# Substitutions in a minibinder against a Bacillaceae PPC domain-containing protein

The target was a PPC domain-containing protein from Bacillaceae.

Target sequence: MSVRVNYGVGSFGRVISARILMGTDIVEGIEAVCEENGIESATIVSCIGSFLKSSFVYLVPDETAKINVRFSEIIEKEGPLEFIQGSGVVCKRDGIYETHFHGSMSDQWGCVSGGHLIKGGSPVITADVVLAEVQGVQHFRRLDEETGHVQFYPLEEGLKSPRQINK

Starting minibinder: MRFEHLSEELYDHIRRLARAVQRDGSLEARRALRRESFALRRDYPDDPDAEDVARYIVRVLASI

All structures and binding outcomes here were predicted by computer, and none was measured.

## Helix 2 and its neighbours

Following the first step, arginine 34 to glutamine with isoleucine 64 to leucine, the complex showed impaired predicted binding. The binder's Arg34 had formed a salt bridge with target Glu76, and its terminal Ile64 had rested on target Phe71 and His149. The variant could not be placed reliably, leaving the cause open.

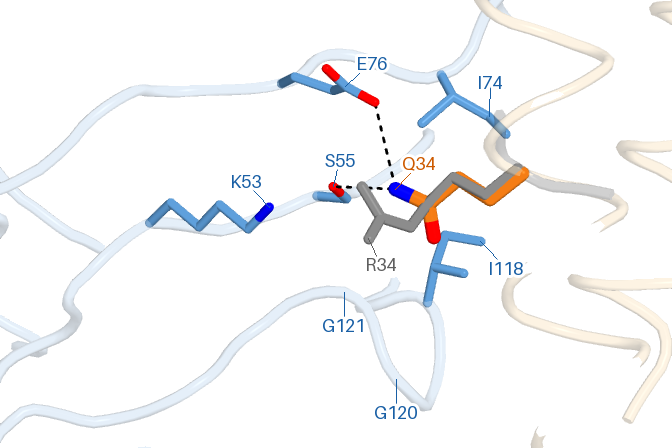
Arginine 34 to glutamine near target Lys53 and Glu76, with the old side chain gray, the new one orange and target residues blue. Throughout, dashed lines are the polar contacts of just the one model drawn; the text goes by what most predictions agree on, which may be fewer bonds.

Arginine 31 to tyrosine with arginine 55 to alanine tended to worsen modeled binding. These arginines had paired with target Glu28 and Asp62, respectively, and neither replacement could supply the charge. No dependable pose emerged.

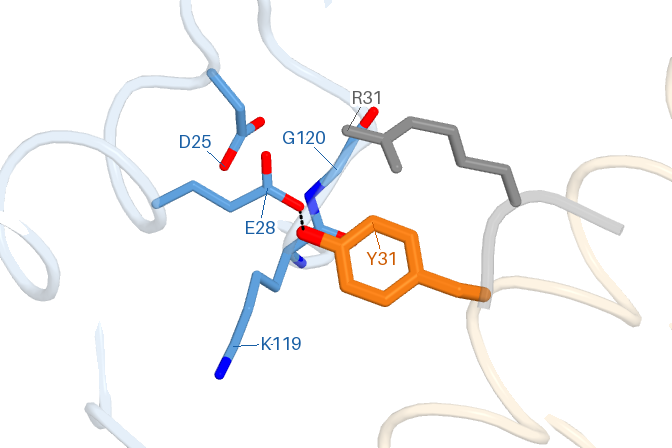
Arginine 31 to tyrosine near target Asp25 and Glu28.

With arginine 34 to leucine and alanine 62 to tyrosine, the predicted grip was looser. Leucine gave up the bridge to target Glu76, while tyrosine put a large ring where a methyl group had met target Phe71. Without a settled pose, crowding was only a guess.

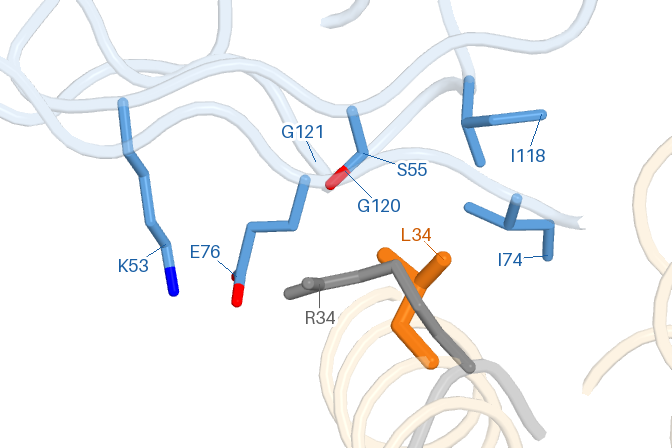
Arginine 34 to leucine near target Ile74, Glu76 and Ile118.

The model suggested that arginine 41 to histidine with glutamate 51 to arginine loosened binding. Binder Arg41 had bridged to target Glu73, a poor job for a shorter, mostly neutral histidine, whereas Glu51 had no lasting partner. The variant's placement was uncertain.

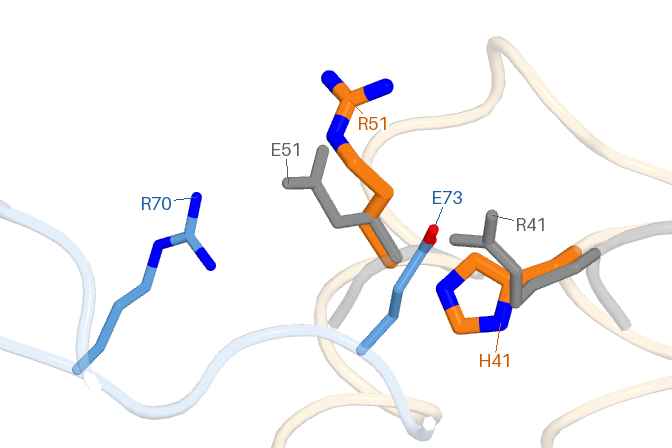
Arginine 41 to histidine and glutamate 51 to arginine, with target Glu73 and Arg70.

## Helix 3 and the tail

Weaker binding was computed for serine 63 to tryptophan with isoleucine 64 to valine. Ser63 had hydrogen-bonded to target Glu98. Tryptophan added bulk there, and valine shortened the side chain facing target Phe71, but no convincing complex formed to tell these effects apart.

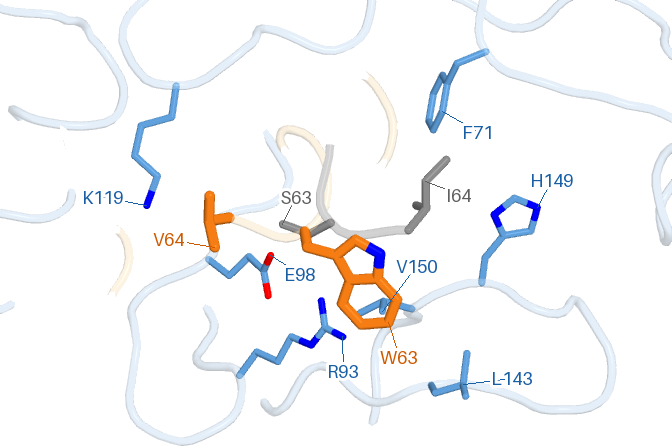
Serine 63 to tryptophan and isoleucine 64 to valine, laid onto the earlier pose near target Glu98, Phe71 and His149.

The binder carrying glutamate 51 to aspartate and leucine 61 to proline was predicted to underperform the running best. Leu61 had lain against target Ile118. Proline would shrink that contact and could disrupt helix 3, a plausible reason why no clear pose appeared.

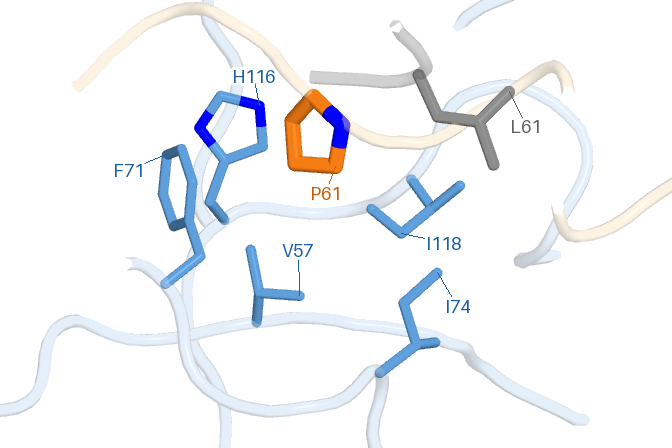
Leucine 61 to proline near target His116 and Ile118.

Following leucine 27 to isoleucine, glutamate 51 to tyrosine and serine 63 to lysine, predicted binding was impaired. Leu27 had touched target Glu28. Lysine might have suited Ser63's partner, target Glu98, though target Arg93 was also nearby. The unresolved pose allowed no verdict on any one substitution.

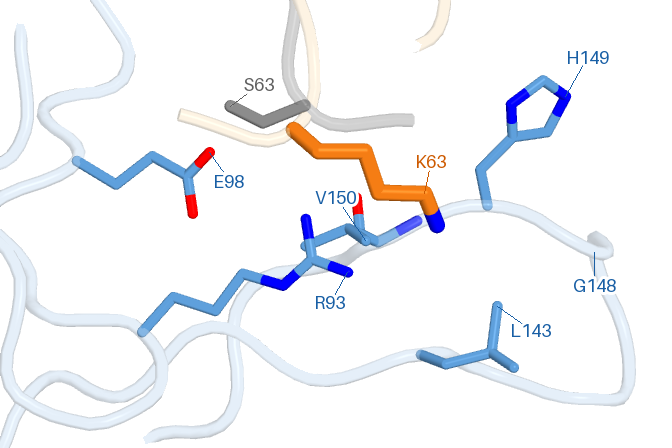
Serine 63 to lysine, laid onto the earlier pose near target Arg93 and Glu98.

Arginine 30 to lysine with leucine 61 to isoleucine also tended to worsen modeled binding, and the docking was unreliable. Arg30 had hydrogen-bonded to the backbone of target Lys119, and Leu61 had met target Ile118. Both substitutions were conservative, so reach or shape may have mattered.

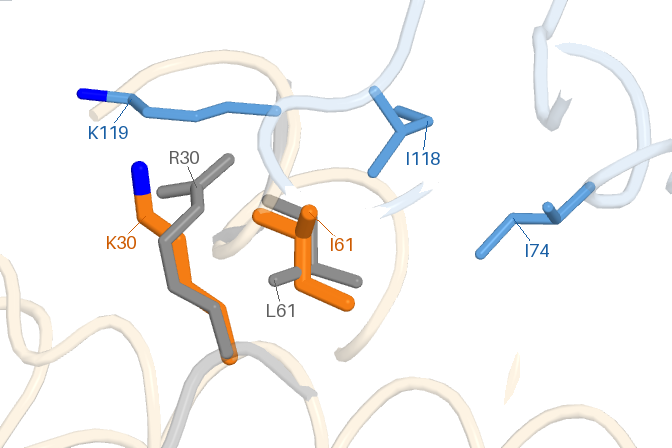
Arginine 30 to lysine and leucine 61 to isoleucine, laid onto the earlier pose near target Lys119 and Ile118.

With arginine 55 to glutamine and serine 63 to glycine, the predicted grip was tighter, and this became the running best. Gln55 surrendered the bridge to target Asp62 but removed a positive charge beside target Arg70, packing against Arg70 and Phe71 and hydrogen-bonding to the Phe71 backbone. Gly63 traded target Glu98 for a backbone hydrogen bond to target Arg141. Binder Glu51 now paired with Arg70, while binder Arg31 lost its bridge. Either substitution could have driven the gain.

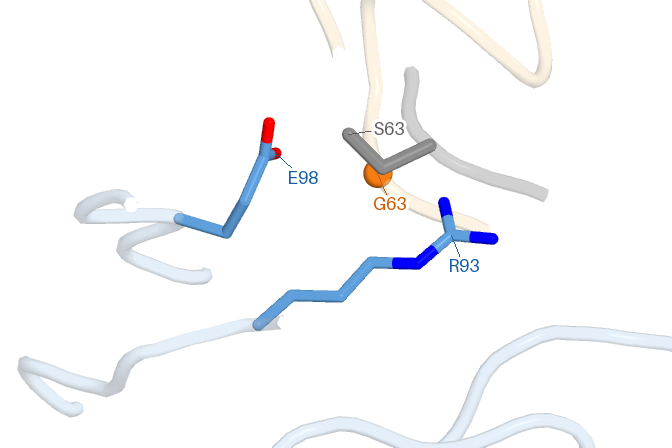
Serine 63 to glycine near target Arg93 and Glu98.

## The face around target Phe71

The model suggested that arginine 59 to tyrosine, alanine 62 to phenylalanine and isoleucine 64 to phenylalanine together loosened binding greatly. The original residues had fitted around target Phe71, His116 and His149, with Ala62 close against His116. The added rings may have overfilled that space, though no trustworthy pose confirmed it.

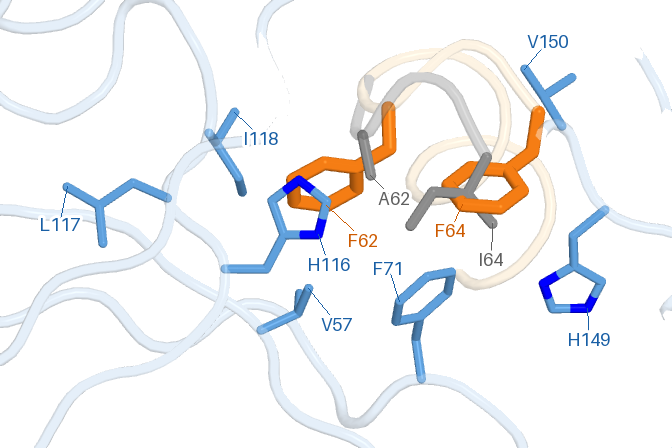
Alanine 62 and isoleucine 64, each to phenylalanine, near target Phe71, His116 and His149.

Far weaker binding was computed for glutamine 55 to arginine with valine 58 to leucine, again without a definite pose. Arginine restored the charge near target Arg70. Val58 had nestled among target Val57, Phe71 and Ile74, where a longer leucine might not fit.

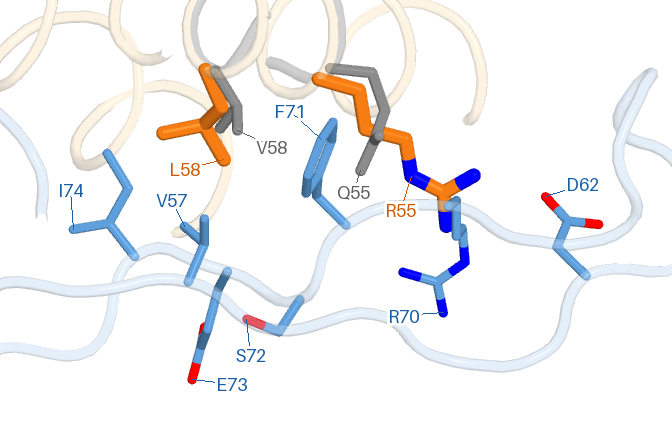
Glutamine 55 to arginine and valine 58 to leucine, laid onto the earlier pose near target Arg70, Phe71 and Ile74.

The binder carrying arginine 34 to tyrosine and alanine 62 to histidine fell far short of the running best in predicted binding and could not be positioned securely. Arg34 had engaged target Glu76, Ile118 and the Gly120 backbone. Once more, a ring at binder position 62, facing target His116, accompanied a loss.

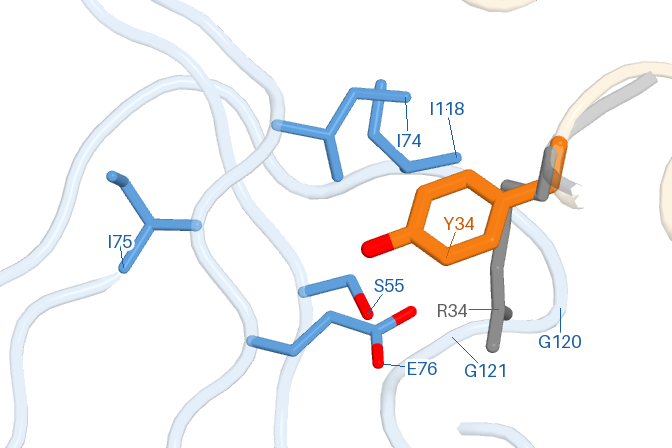
Arginine 34 to tyrosine, laid onto the earlier pose near target Glu76, Ile118 and Gly120.

## Helix 2 beside target Ile74

Following leucine 27 to lysine, arginine 34 to leucine and aspartate 43 to asparagine, predicted binding improved, and all three were carried forward. Leu34 exchanged the bridge to target Glu76 for hydrophobic contact with target Ile74. Lys27 stayed against target Glu28, binder Arg31 regained its bridge there, and Asn43 had no stable contact. Arg34 was therefore dispensable here, hinting that Tyr62 had been the trouble in the earlier leucine variant.

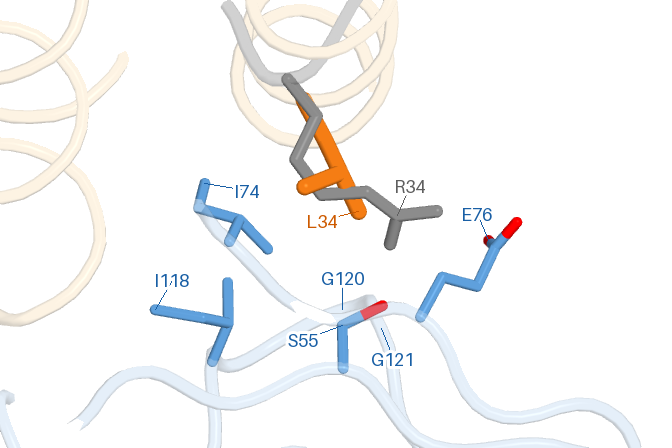
Arginine 34 to leucine near target Ile74, Glu76 and Ile118.

Leucine 34 to glutamate with arginine 59 to glutamine tended to worsen modeled binding. Glu34 lost target Ile74 and sat near target Glu76, where repulsion was likely. Gln59 kept target Phe71 and touched His149 but dropped a hydrogen bond to the target Gly148 backbone.

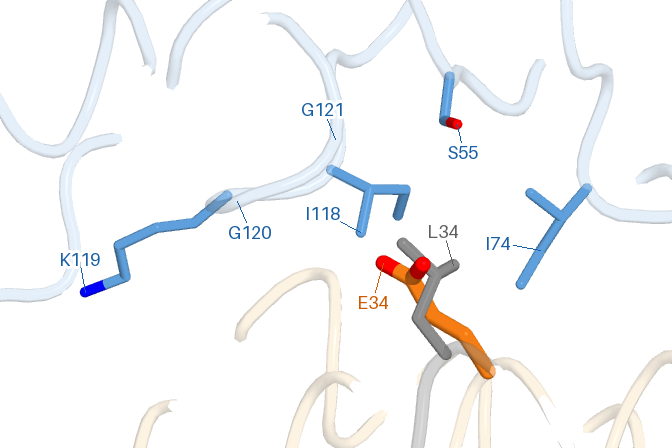
Leucine 34 to glutamate near target Ser55, Ile74 and Ile118.

## The tail and the interface margins

With glutamine 55 to arginine and isoleucine 64 to phenylalanine, the predicted grip was about the same, and the running best stood. Arg55 faced the like charge of target Arg70 and lost Phe71, while Phe64 retained target Phe71, His149 and the backbone bond to Val150. Their tolerance here shifted suspicion for the earlier large losses toward Leu58, and toward Tyr59 or Phe62, although the background had changed.

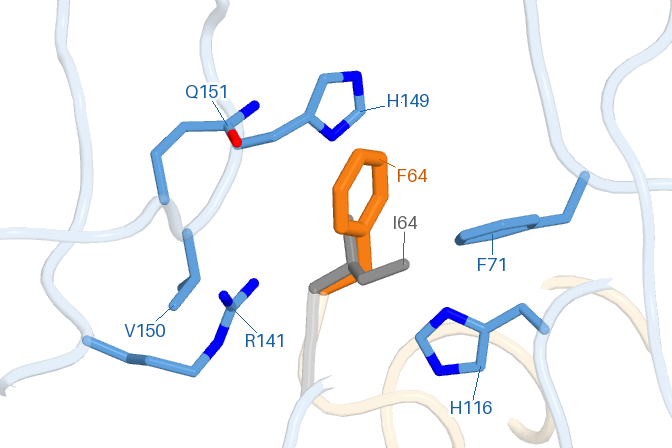
Isoleucine 64 to phenylalanine near target Phe71, His149 and Val150.

The model suggested that arginine 23 to glutamate with glycine 63 to arginine loosened binding. Binder position 23 only grazed target Ile96 either way. Arg63 gained a bridge to target Glu98, but approached target Arg93 and lost the backbone bond to Arg141. Neighbouring binder residues also lost contacts, suggesting that the long side chain unsettled the tail.

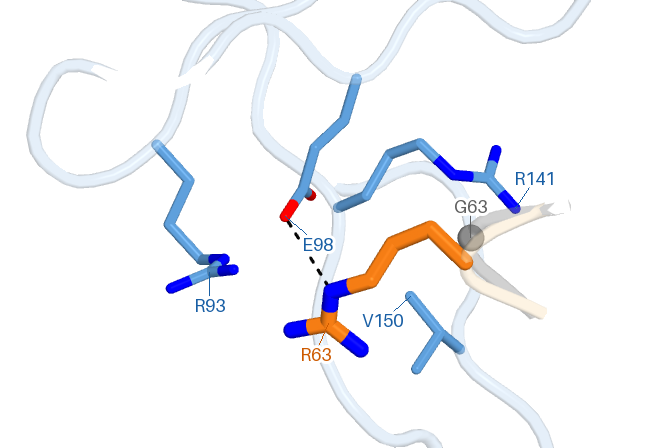
Glycine 63 to arginine near target Arg93, Glu98 and Arg141.

Weaker binding was computed for aspartate 24 to tyrosine, lysine 27 to asparagine and arginine 30 to tyrosine. Tyr24 remained peripheral, and Asn27 still touched target Glu28. Tyr30 kept target Lys119 but lost Arg30's bridge to target Glu98. Removing positive charge near these glutamates may have contributed.

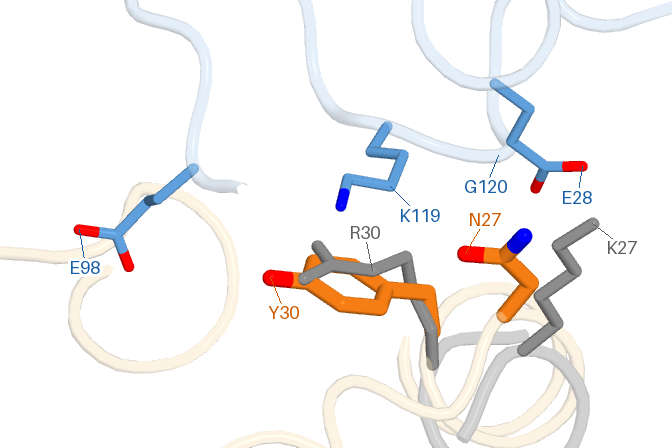
Arginine 30 to tyrosine and lysine 27 to asparagine near target Glu28, Glu98 and Lys119.

The binder carrying serine 37 to histidine and isoleucine 64 to glutamine was predicted to outperform the running best and replaced it. Ser37 had scarcely reached target Ile74, whereas His37 lay against Glu73 and Ile74 and hydrogen-bonded to the Ile74 backbone. Gln64 kept target Phe71 and His149, adding a hydrogen bond to His149 while losing His116 and Val150. Both offered packing with polar bonding, and their contributions were not separated.

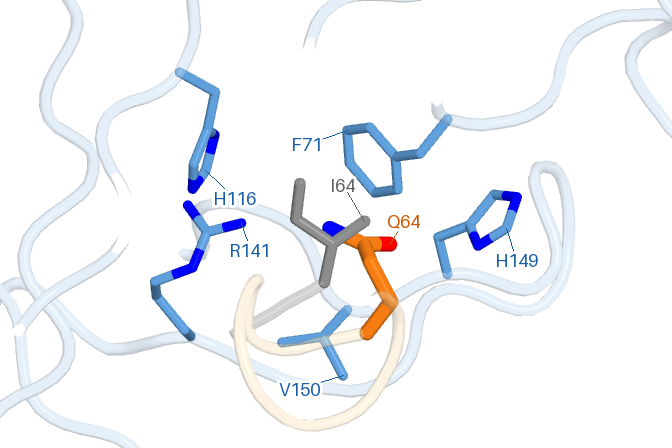
Isoleucine 64 to glutamine near target Phe71 and His149.

Following glutamine 55 to methionine and alanine 62 to valine, predicted binding improved, and both were kept. Gln55 had by then drifted almost out of contact, and Met55 restored packing on target Phe71. Val62 met target Phe71 and His116 as alanine had, perhaps filling the space better. Binder Gly63 bonded through its backbone to target Arg93, and Gln64 regained target Val150, although binder Arg30 lost Glu98.

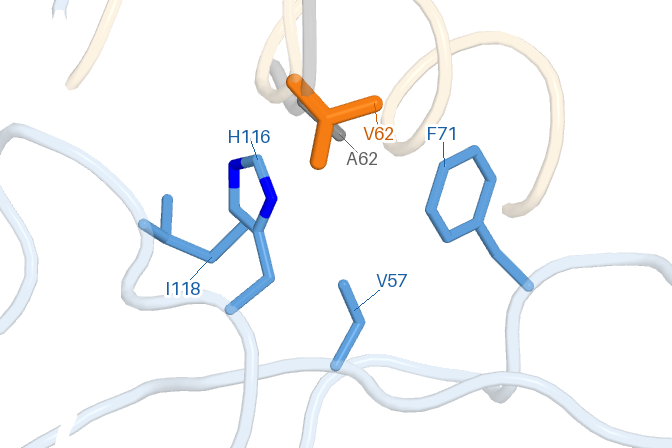
Alanine 62 to valine near target Phe71 and His116.

## What the target asked of a binder

That design was the overall best, with a confidently modeled interface and far better predicted binding than the start.

Final sequence: MRFEHLSEELYDHIRRLARAVQRDGSKEARRALLREHFALRRNYPDDPDAEDVAMYIVRVLVGQ

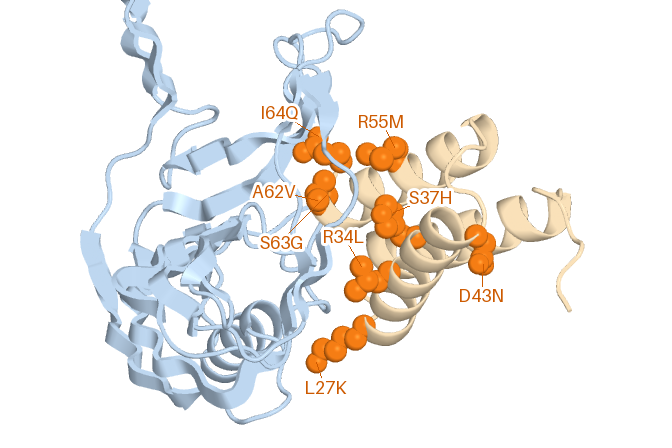
The final complex, with the target pale blue, the binder pale orange and substituted side chains as orange spheres.

Because substitutions always came in groups, the preferences at single positions remained inferences. The predictions favored nonpolar cover for target Phe71, Ile74 and Ile118: binder Met55, Val58 and Val62 on Phe71, Leu34, Phe38 and Val58 on Ile74, and Leu61 on Ile118.

Around that core, they favored binder Arg31 opposite target Glu28, Arg41 opposite Glu73, and hydrogen bonds from Arg30 and His37 to the target backbone. The tail fared best with glycine at 63 and a glutamine at 64 that reached target His149 and Val150.

The predictions argued against rings at binder position 62, large side chains at 63, negative charge at 34, and disturbing Val58 or Leu61. An extra salt bridge did not guarantee a gain, and several were given up as predicted binding improved.